Fitting a minibinder to the helical face of a DUF6922 protein

How does a small protein grip a surface that is both oily and charged? Our target, a DUF6922 domain-containing protein from the Parcubacteria group, presents helices with aromatic and aliphatic side chains among acids and bases. Covering the oily parts releases water, which is favorable, but covering a charge without giving it a partner is costly.

Here is the target: MKNLPDDFPRSLKKYFWDTDFSKLNKNSHSQFIIGRILEYGDERAIKWLFKSFKRSEIGETIEKRRNMSPLSAHYWGLILSIPRDKILCLQQQSQNKLQKTWPH

And here is our starting minibinder, 82 residues long: NMSEAAIREFIRLMIDVGIKRIDVTEDPNLSPKQRAIFEVIVRGLREGKSKDEIVDLLFKRVSEMSEDERISFAAKVIRIAR

Predicted starting complex, target first:
């Protein structure tokens, strides 16, 4: 059996500039890997992500990750049909405040 | 499958990209389907259509996208908006 390019392709190394890519573990670093690729990945990296992790793992990352940009969390939440009130970084539970609807 | 409300919000996010990047239809990395969607957005904005009117124009087309097409489009839109 040949190493598949999509197992942990070398092209993904650029998204993990601040760690040793060869030491990333899909089980213990799953939320980090998923969150980084959802935020910065190109189309090929995103396709790899959806092949390589369960939808439940991807969804959990979107729901729980605090440092995902609101745009990415909103977009991927819509794609995966995750209610906004389950996405921590989009959740606004304080009292009603005036807020601007400008692009973020 | 995405709900009707989620599809409409997905389209609203695309409209926001078209407002910010009026040259988006010239991006070489868009597929023909993706480019056609942004062409509807940009044309509708230039004609003075409301966001709701543009959403209505695109609803059927976006609702018929496969999940893979939506995932691919989201990846592109996020990168364009960055």
């Amino acid at each position: 059996m040949k190493n598949l390019p999509d197992d942990f392709p070398r092209s993904l190394k650029k998204y993990f500039w601040d760690t040793d890519f060869s030491k990333l573990n899909k089980n213990s670093h799953s939320q980090f890997i998923i969150g980084r690729i959802l935020e910065y990945g190109d189309e090929r990296a995103i396709k790899w992500l959806f092949k390589s992790f369960k939808r439940s793992e991807i969804g959990e990352t979107i729901e729980k990750r605090r440092n995902m940009s609101p745009l990415s969390a909103h977009y991927w939440g819509l794609i995966l049909s995750i209610p906004r009130d389950k996405i921590l970084c989009l959740q606004q539970q304080s009292q009603n405040k005036l807020q601007k609807t400008w692009p973020h | 499958n995405m709900s009707e409300a989620a599809i409409r919000e997905f389209i609203r996010l695309m409209i926001d990209v078209g407002i910010k990047r009026i040259d988006v239809t010239e991006d070489p990395n868009l597929s023909p389907k993706q480019r056609a969607i942004f062409e509807v957005i940009v044309r509708g904005l230039r004609e003075g259509k409301s966001k709701d009117e543009i959403v209505d124009l695109l609803f059927k087309r976006v609702s018929e996208m496969s999940e893979d097409e939506r995932i691919s489009f989201a990846a592109k839109v996020i990168r364009i908006a960055r």

Every structure and outcome here is a computed prediction, not a measurement. Each trial changes the best design so far, which we call the reference. Swaps are always in the binder.

The first trial combines E9G and E67R, and compared with the start, this binder shows a predicted loss of affinity. In helix 1, glycine gives up the glutamate's packing against target H74 and most of that against L78. In helix 4, a salt bridge to target R55 becomes a meeting of positive charges, which probably repel.

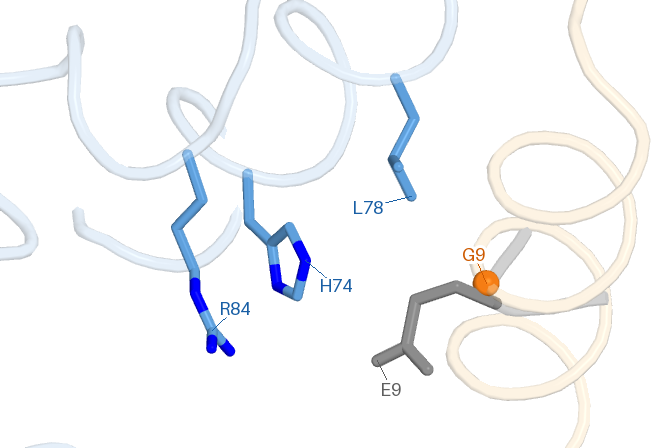
E9G beside target H74, L78 and R84, with the old side chain gray, the new one orange and the target's residues blue. These views use one predicted model apiece and draw its polar contacts as dashes; the discussion ignores those that don't recur across predictions.

Next come M14I and K76N, which are predicted to help binding. Methionine only grazed target Y75, whereas isoleucine rests against it and adds a backbone hydrogen bond. Asparagine trades a salt bridge with target E43 for a hydrogen bond. Better coverage of the tyrosine may contribute, though we cannot separate the swaps. Both enter the reference.

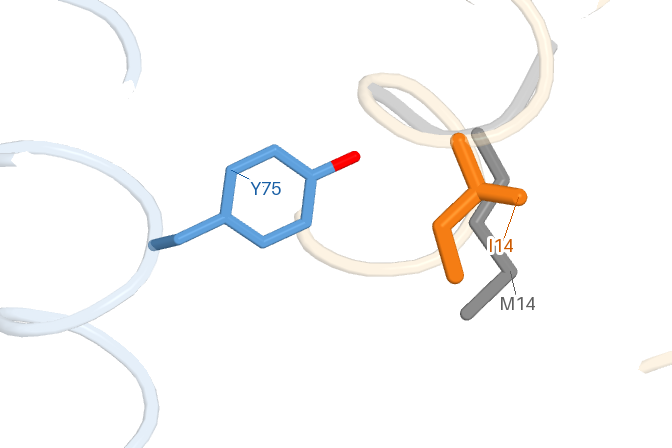
M14I beside target Y75.

What A75R and R82L do, in the model, is reduce binding. The small alanine in helix 4 sat against target I46; arginine spreads over the neighboring residues and hydrogen-bonds to the backbone of target L38 and G41. The terminal leucine finds target L71. Yet packing on target E43 and I79 slips elsewhere, so the added contacts may reflect crowding.

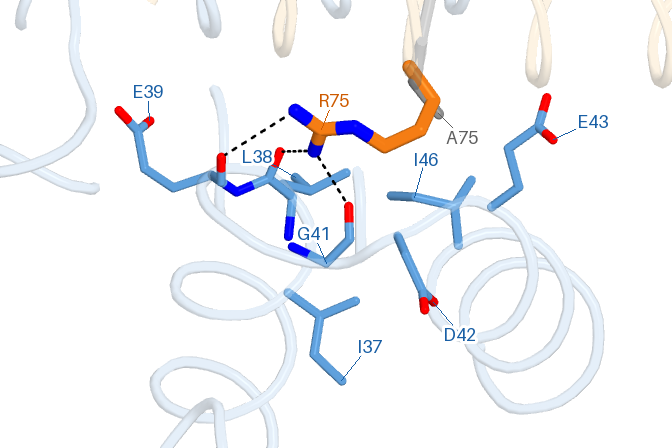
A75R among target L38, G41, D42, E43 and I46.

Against the reference, the binder carrying N1L and E67Q shows essentially unchanged predicted affinity. The first residue gains a backbone hydrogen bond to target S81. Glutamine loses the bridge to target R55 but bonds to the backbone of target I79, perhaps in compensation. We keep the reference.

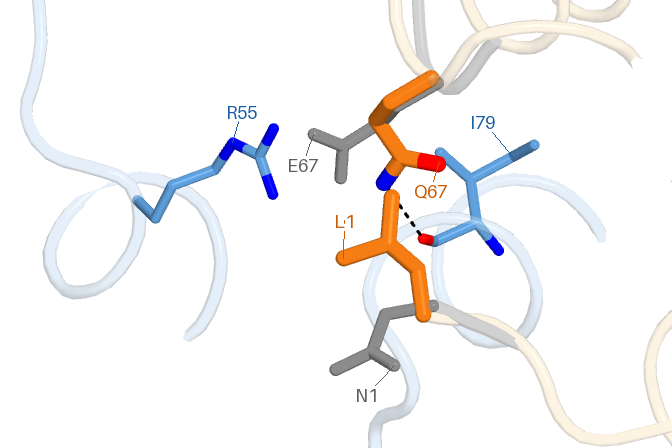
E67Q and N1L, with target R55 and I79.

The A6V and Q34Y swaps are predicted to hurt binding. Position 6 only brushes target L78 either way, and position 34, in helix 2, loses a faint touch on target E43. The cost may be indirect, since binder M2 and I71 come away from target L78 and I79, respectively.

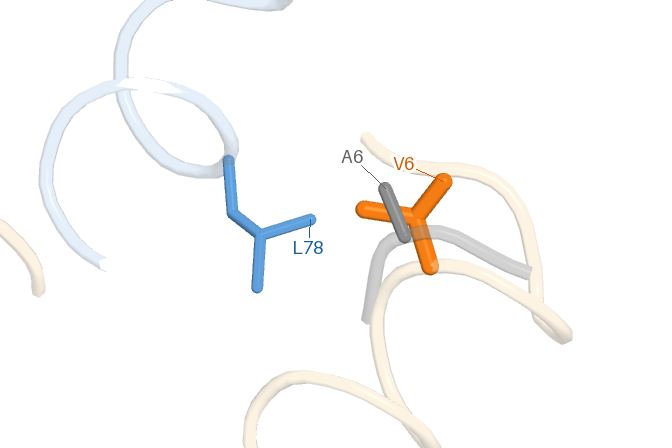
A6V beside target L78.

What Q34L and E67H do is lower the computed affinity. Leucine finds no lasting partner, and histidine abandons target R55 while merely grazing target I79. Unlike glutamine, it gets no hydrogen bond in exchange, which may explain the difference.

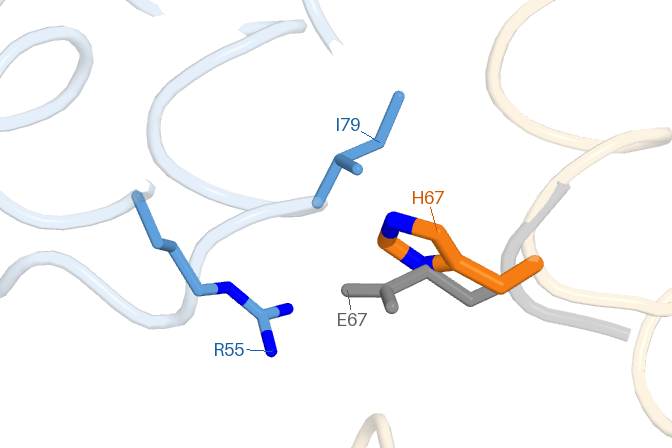
E67H with target R55 and I79.

With I71L and I78E, the binder shows a large loss of predicted affinity. Both helix 4 isoleucines lay against target W76, and neither replacement does. Leucine keeps only target F50, while glutamate hydrogen-bonds to target S72 but leaves target Y75. Trading hydrocarbon for a charge beside these rings is probably expensive.

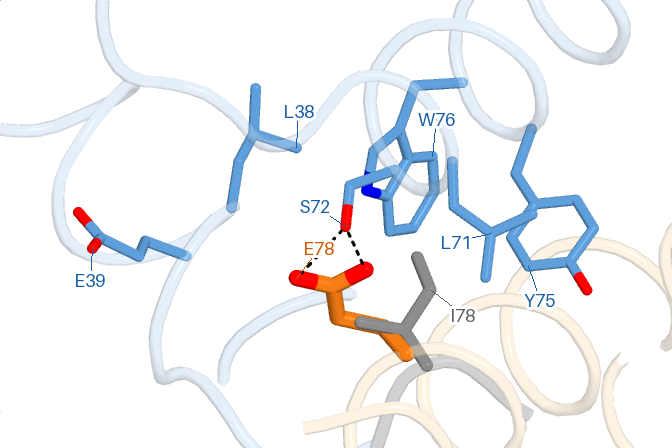
I78E among target L71, S72, Y75 and W76.

The N1Y and E9M pair hurts modelled binding. Tyrosine, like asparagine, hardly reaches target S81. Methionine lies along target H74 and L78 but cannot keep the salt bridge that the reference's glutamate makes with target R84. That is the visible loss, though it need not be the cause.

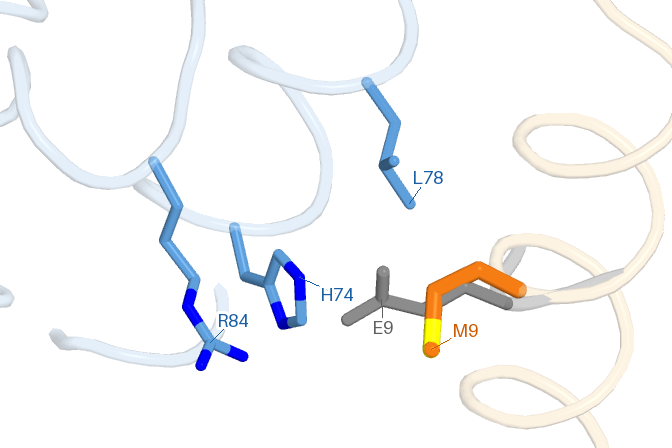
E9M beside target H74, L78 and R84.

What A75V and R82W do is sharply reduce predicted binding. Valine presses on target D42, E43 and W76 as well as I46, and tryptophan settles on target S69, which arginine only skimmed. Again position 75 looks short of room, although both enlargements come with the loss of binder R82.

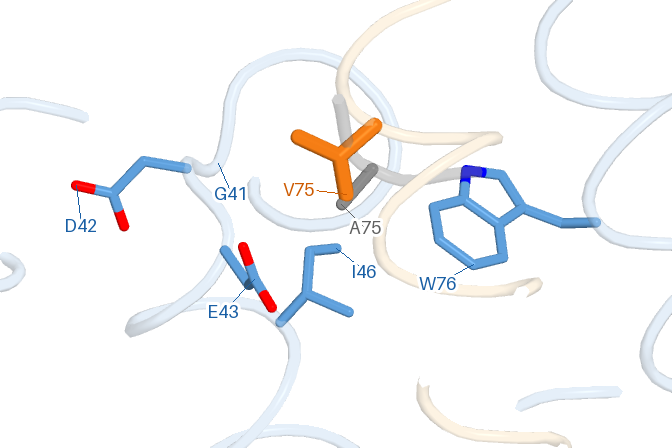
A75V among target D42, E43, I46 and W76.

Relative to the reference, L13W with S72Q shows a drop in expected affinity. Tryptophan still meets target Y75, but loses leucine's backbone hydrogen bond to it and the packing on target H74. Glutamine gives up serine's hydrogen bond to target E43. Neighboring helix 1 contacts with the tyrosine also go, suggesting that the added bulk unsettles the fit.

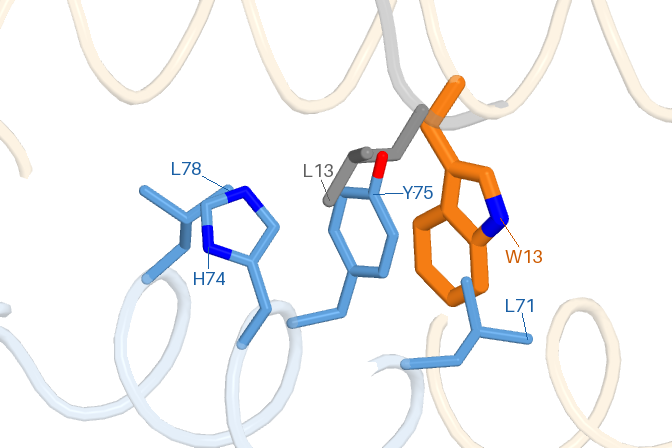
L13W beside target L71, H74, Y75 and L78.

Together, I22P and R70L help predicted binding. Position 22 sits in a loop with no stable target contact before or after. In helix 4, leucine nestles against target I79, which arginine scarcely reached, although binder I71 loses its own contact there. An oily partner plausibly suits that isoleucine, and proline may stiffen the loop. Both are carried forward.

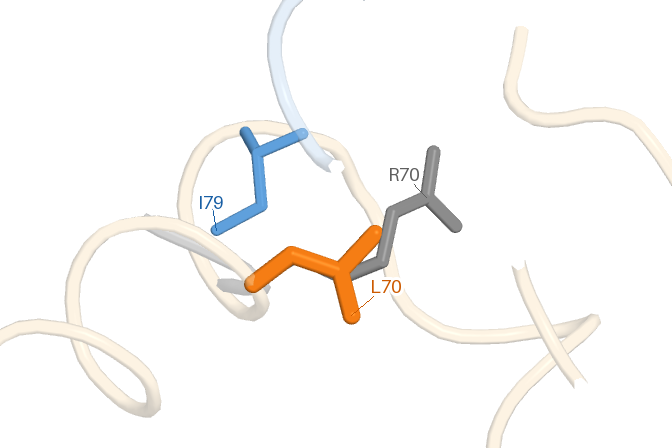
R70L beside target I79.

What A36E and G44A do, basically, is leave predicted binding as it was. These helix 2 positions make no lasting contact with the target in either form, and the reference stands.

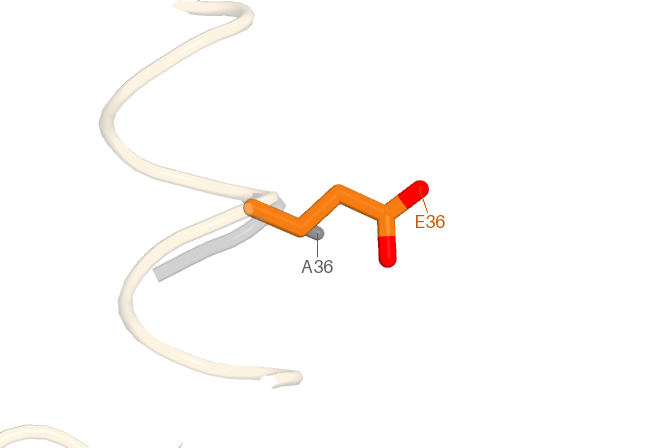
A36E, with no target residue near enough to draw.

The binder carrying M2Y and I14S shows a computed gain in affinity over the reference. Tyrosine lets go of target L78 but stays on target I79 and hydrogen-bonds to its backbone. Serine replaces packing on target Y75 with hydrogen bonds. Meanwhile binder V17 meets target L71, and binder I71 regains target I79. The polar contacts may seat the binder better, and both swaps join the reference.

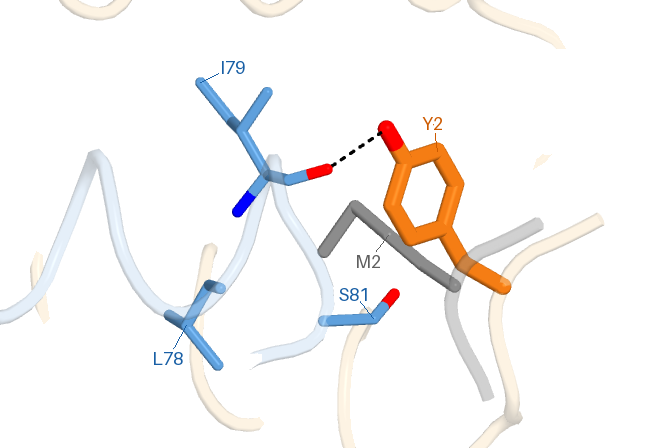
M2Y beside target L78, I79 and S81.

The K20F and A81T swaps are about neutral for predicted binding. Phenylalanine reaches target W102 and P103, where lysine had no steady partner, and threonine firms up a light touch on target L71. The contacts do not explain why this brings no gain, and neither swap is kept.

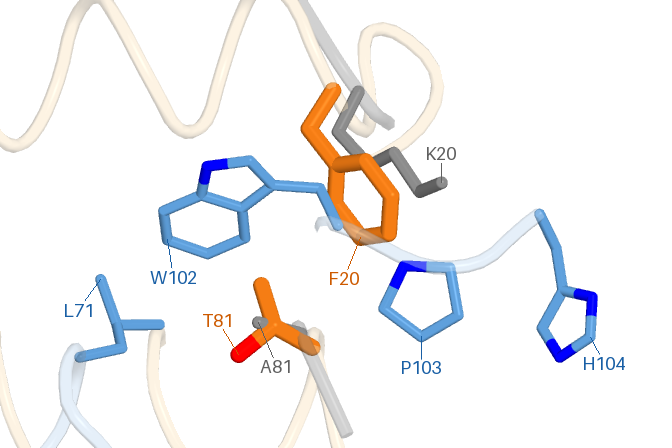
K20F and A81T with target L71, W102, P103 and H104.

What Y2W and N76Y do is weaken modelled binding. Tryptophan covers target L78 and I79 but lacks tyrosine's bond to the backbone of the latter, and the new tyrosine at 76 loses hold of target E43. Either missing hydrogen bond could matter.

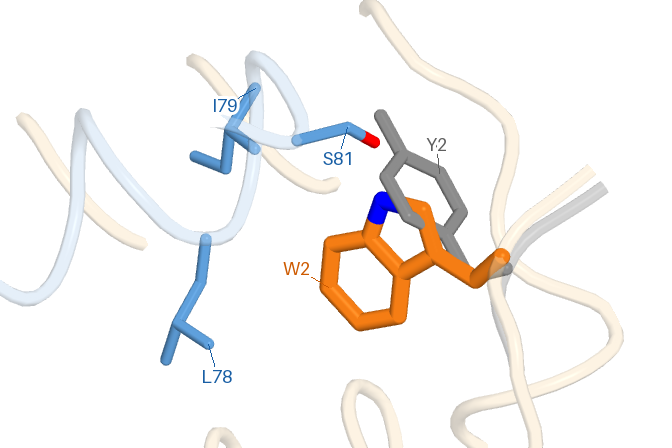
Y2W beside target L78, I79 and S81.

Compared with the reference, E9A with S14A shows little change in predicted affinity. Position 9 keeps target L78 while losing target H74 and R84, and position 14 keeps only its backbone bond to target Y75. So these polar side chains seem dispensable, perhaps helped by a new backbone bond from binder F10 to that tyrosine. The reference stays.

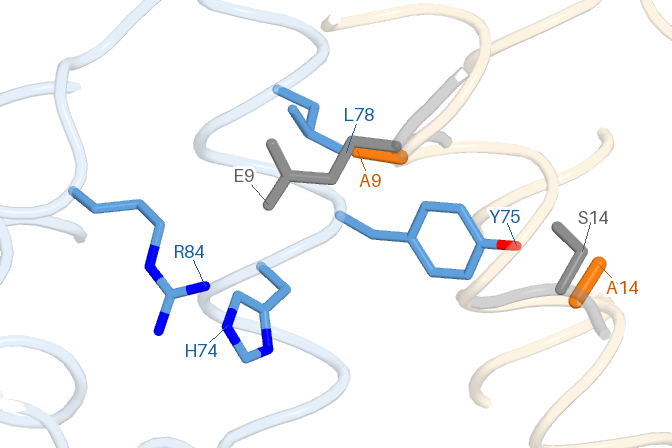
E9A and S14A with target H74, Y75, L78 and R84.

The F38Y and I78L pair is predicted to be roughly neutral. The tyrosine in helix 2 just brushes target Y75. Leucine preserves isoleucine's contacts with target S72, Y75 and W76 and adds target L71, so a hydrocarbon of equal size apparently serves. Neither is adopted.

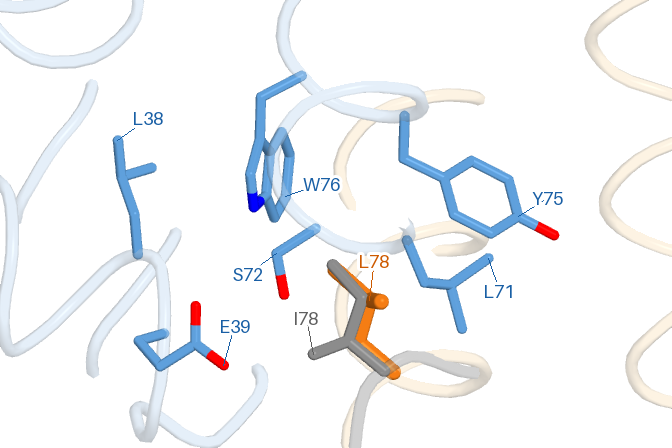
I78L among target L71, S72, Y75 and W76.

What Y2W and I78V do is reduce expected binding. Tryptophan this time bonds to the backbone of target L78 instead of I79. Valine keeps target S72 but seems too short to reach target Y75 and W76. Since Y2W also appears in an earlier loss, we cannot blame valine alone.

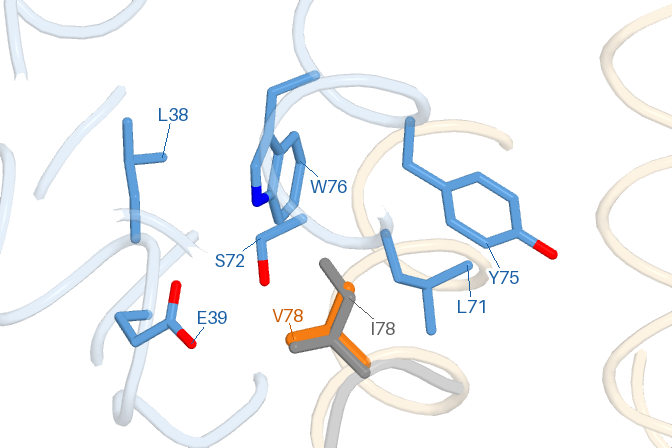
I78V among target L71, S72, Y75 and W76.

The best design overall carries M2Y, M14S (by way of isoleucine), I22P, R70L and K76N. It has a confidently modelled interface and is predicted to bind far better than the start.

Here is its sequence: NYSEAAIREFIRLSIDVGIKRPDVTEDPNLSPKQRAIFEVIVRGLREGKSKDEIVDLLFKRVSEMSEDELISFAANVIRIAR

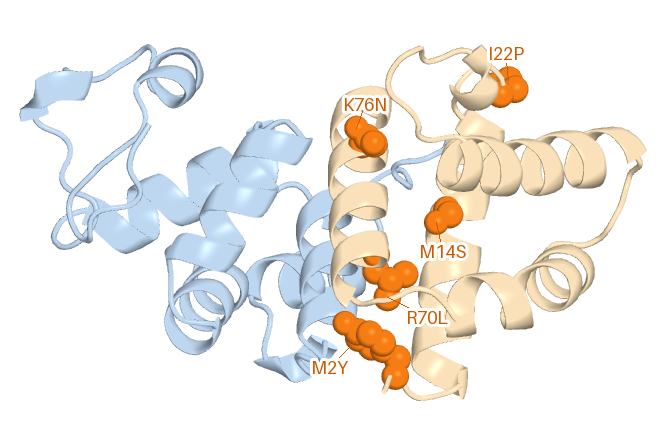
The whole final complex, with the target pale blue, the binder pale orange and side chains that differ from the start as orange spheres.

So what does this target want? The predictions favor hydrophobic cover for target Y75, W76 and I79, supplied by binder F10 and L13 in helix 1 and L70, I71, A74, V77 and I78 in helix 4. Binder position 78 takes isoleucine or leucine, and position 75 does best as a small alanine. Around that core, they favor polar partners: tyrosine at 2 for the backbone of target I79, serine at 72 and asparagine at 76 for target E43, and glutamate at 67 for target R55, with glutamine tolerated. Position 14 does well with a small serine or alanine.

Because the swaps come in pairs, each preference is an inference. With that caution, the predictions argue against a positive charge facing target R55, extra bulk at binder positions 2, 13, 72 and 75, an aromatic ring at 76, and a charged or shortened side chain at 78.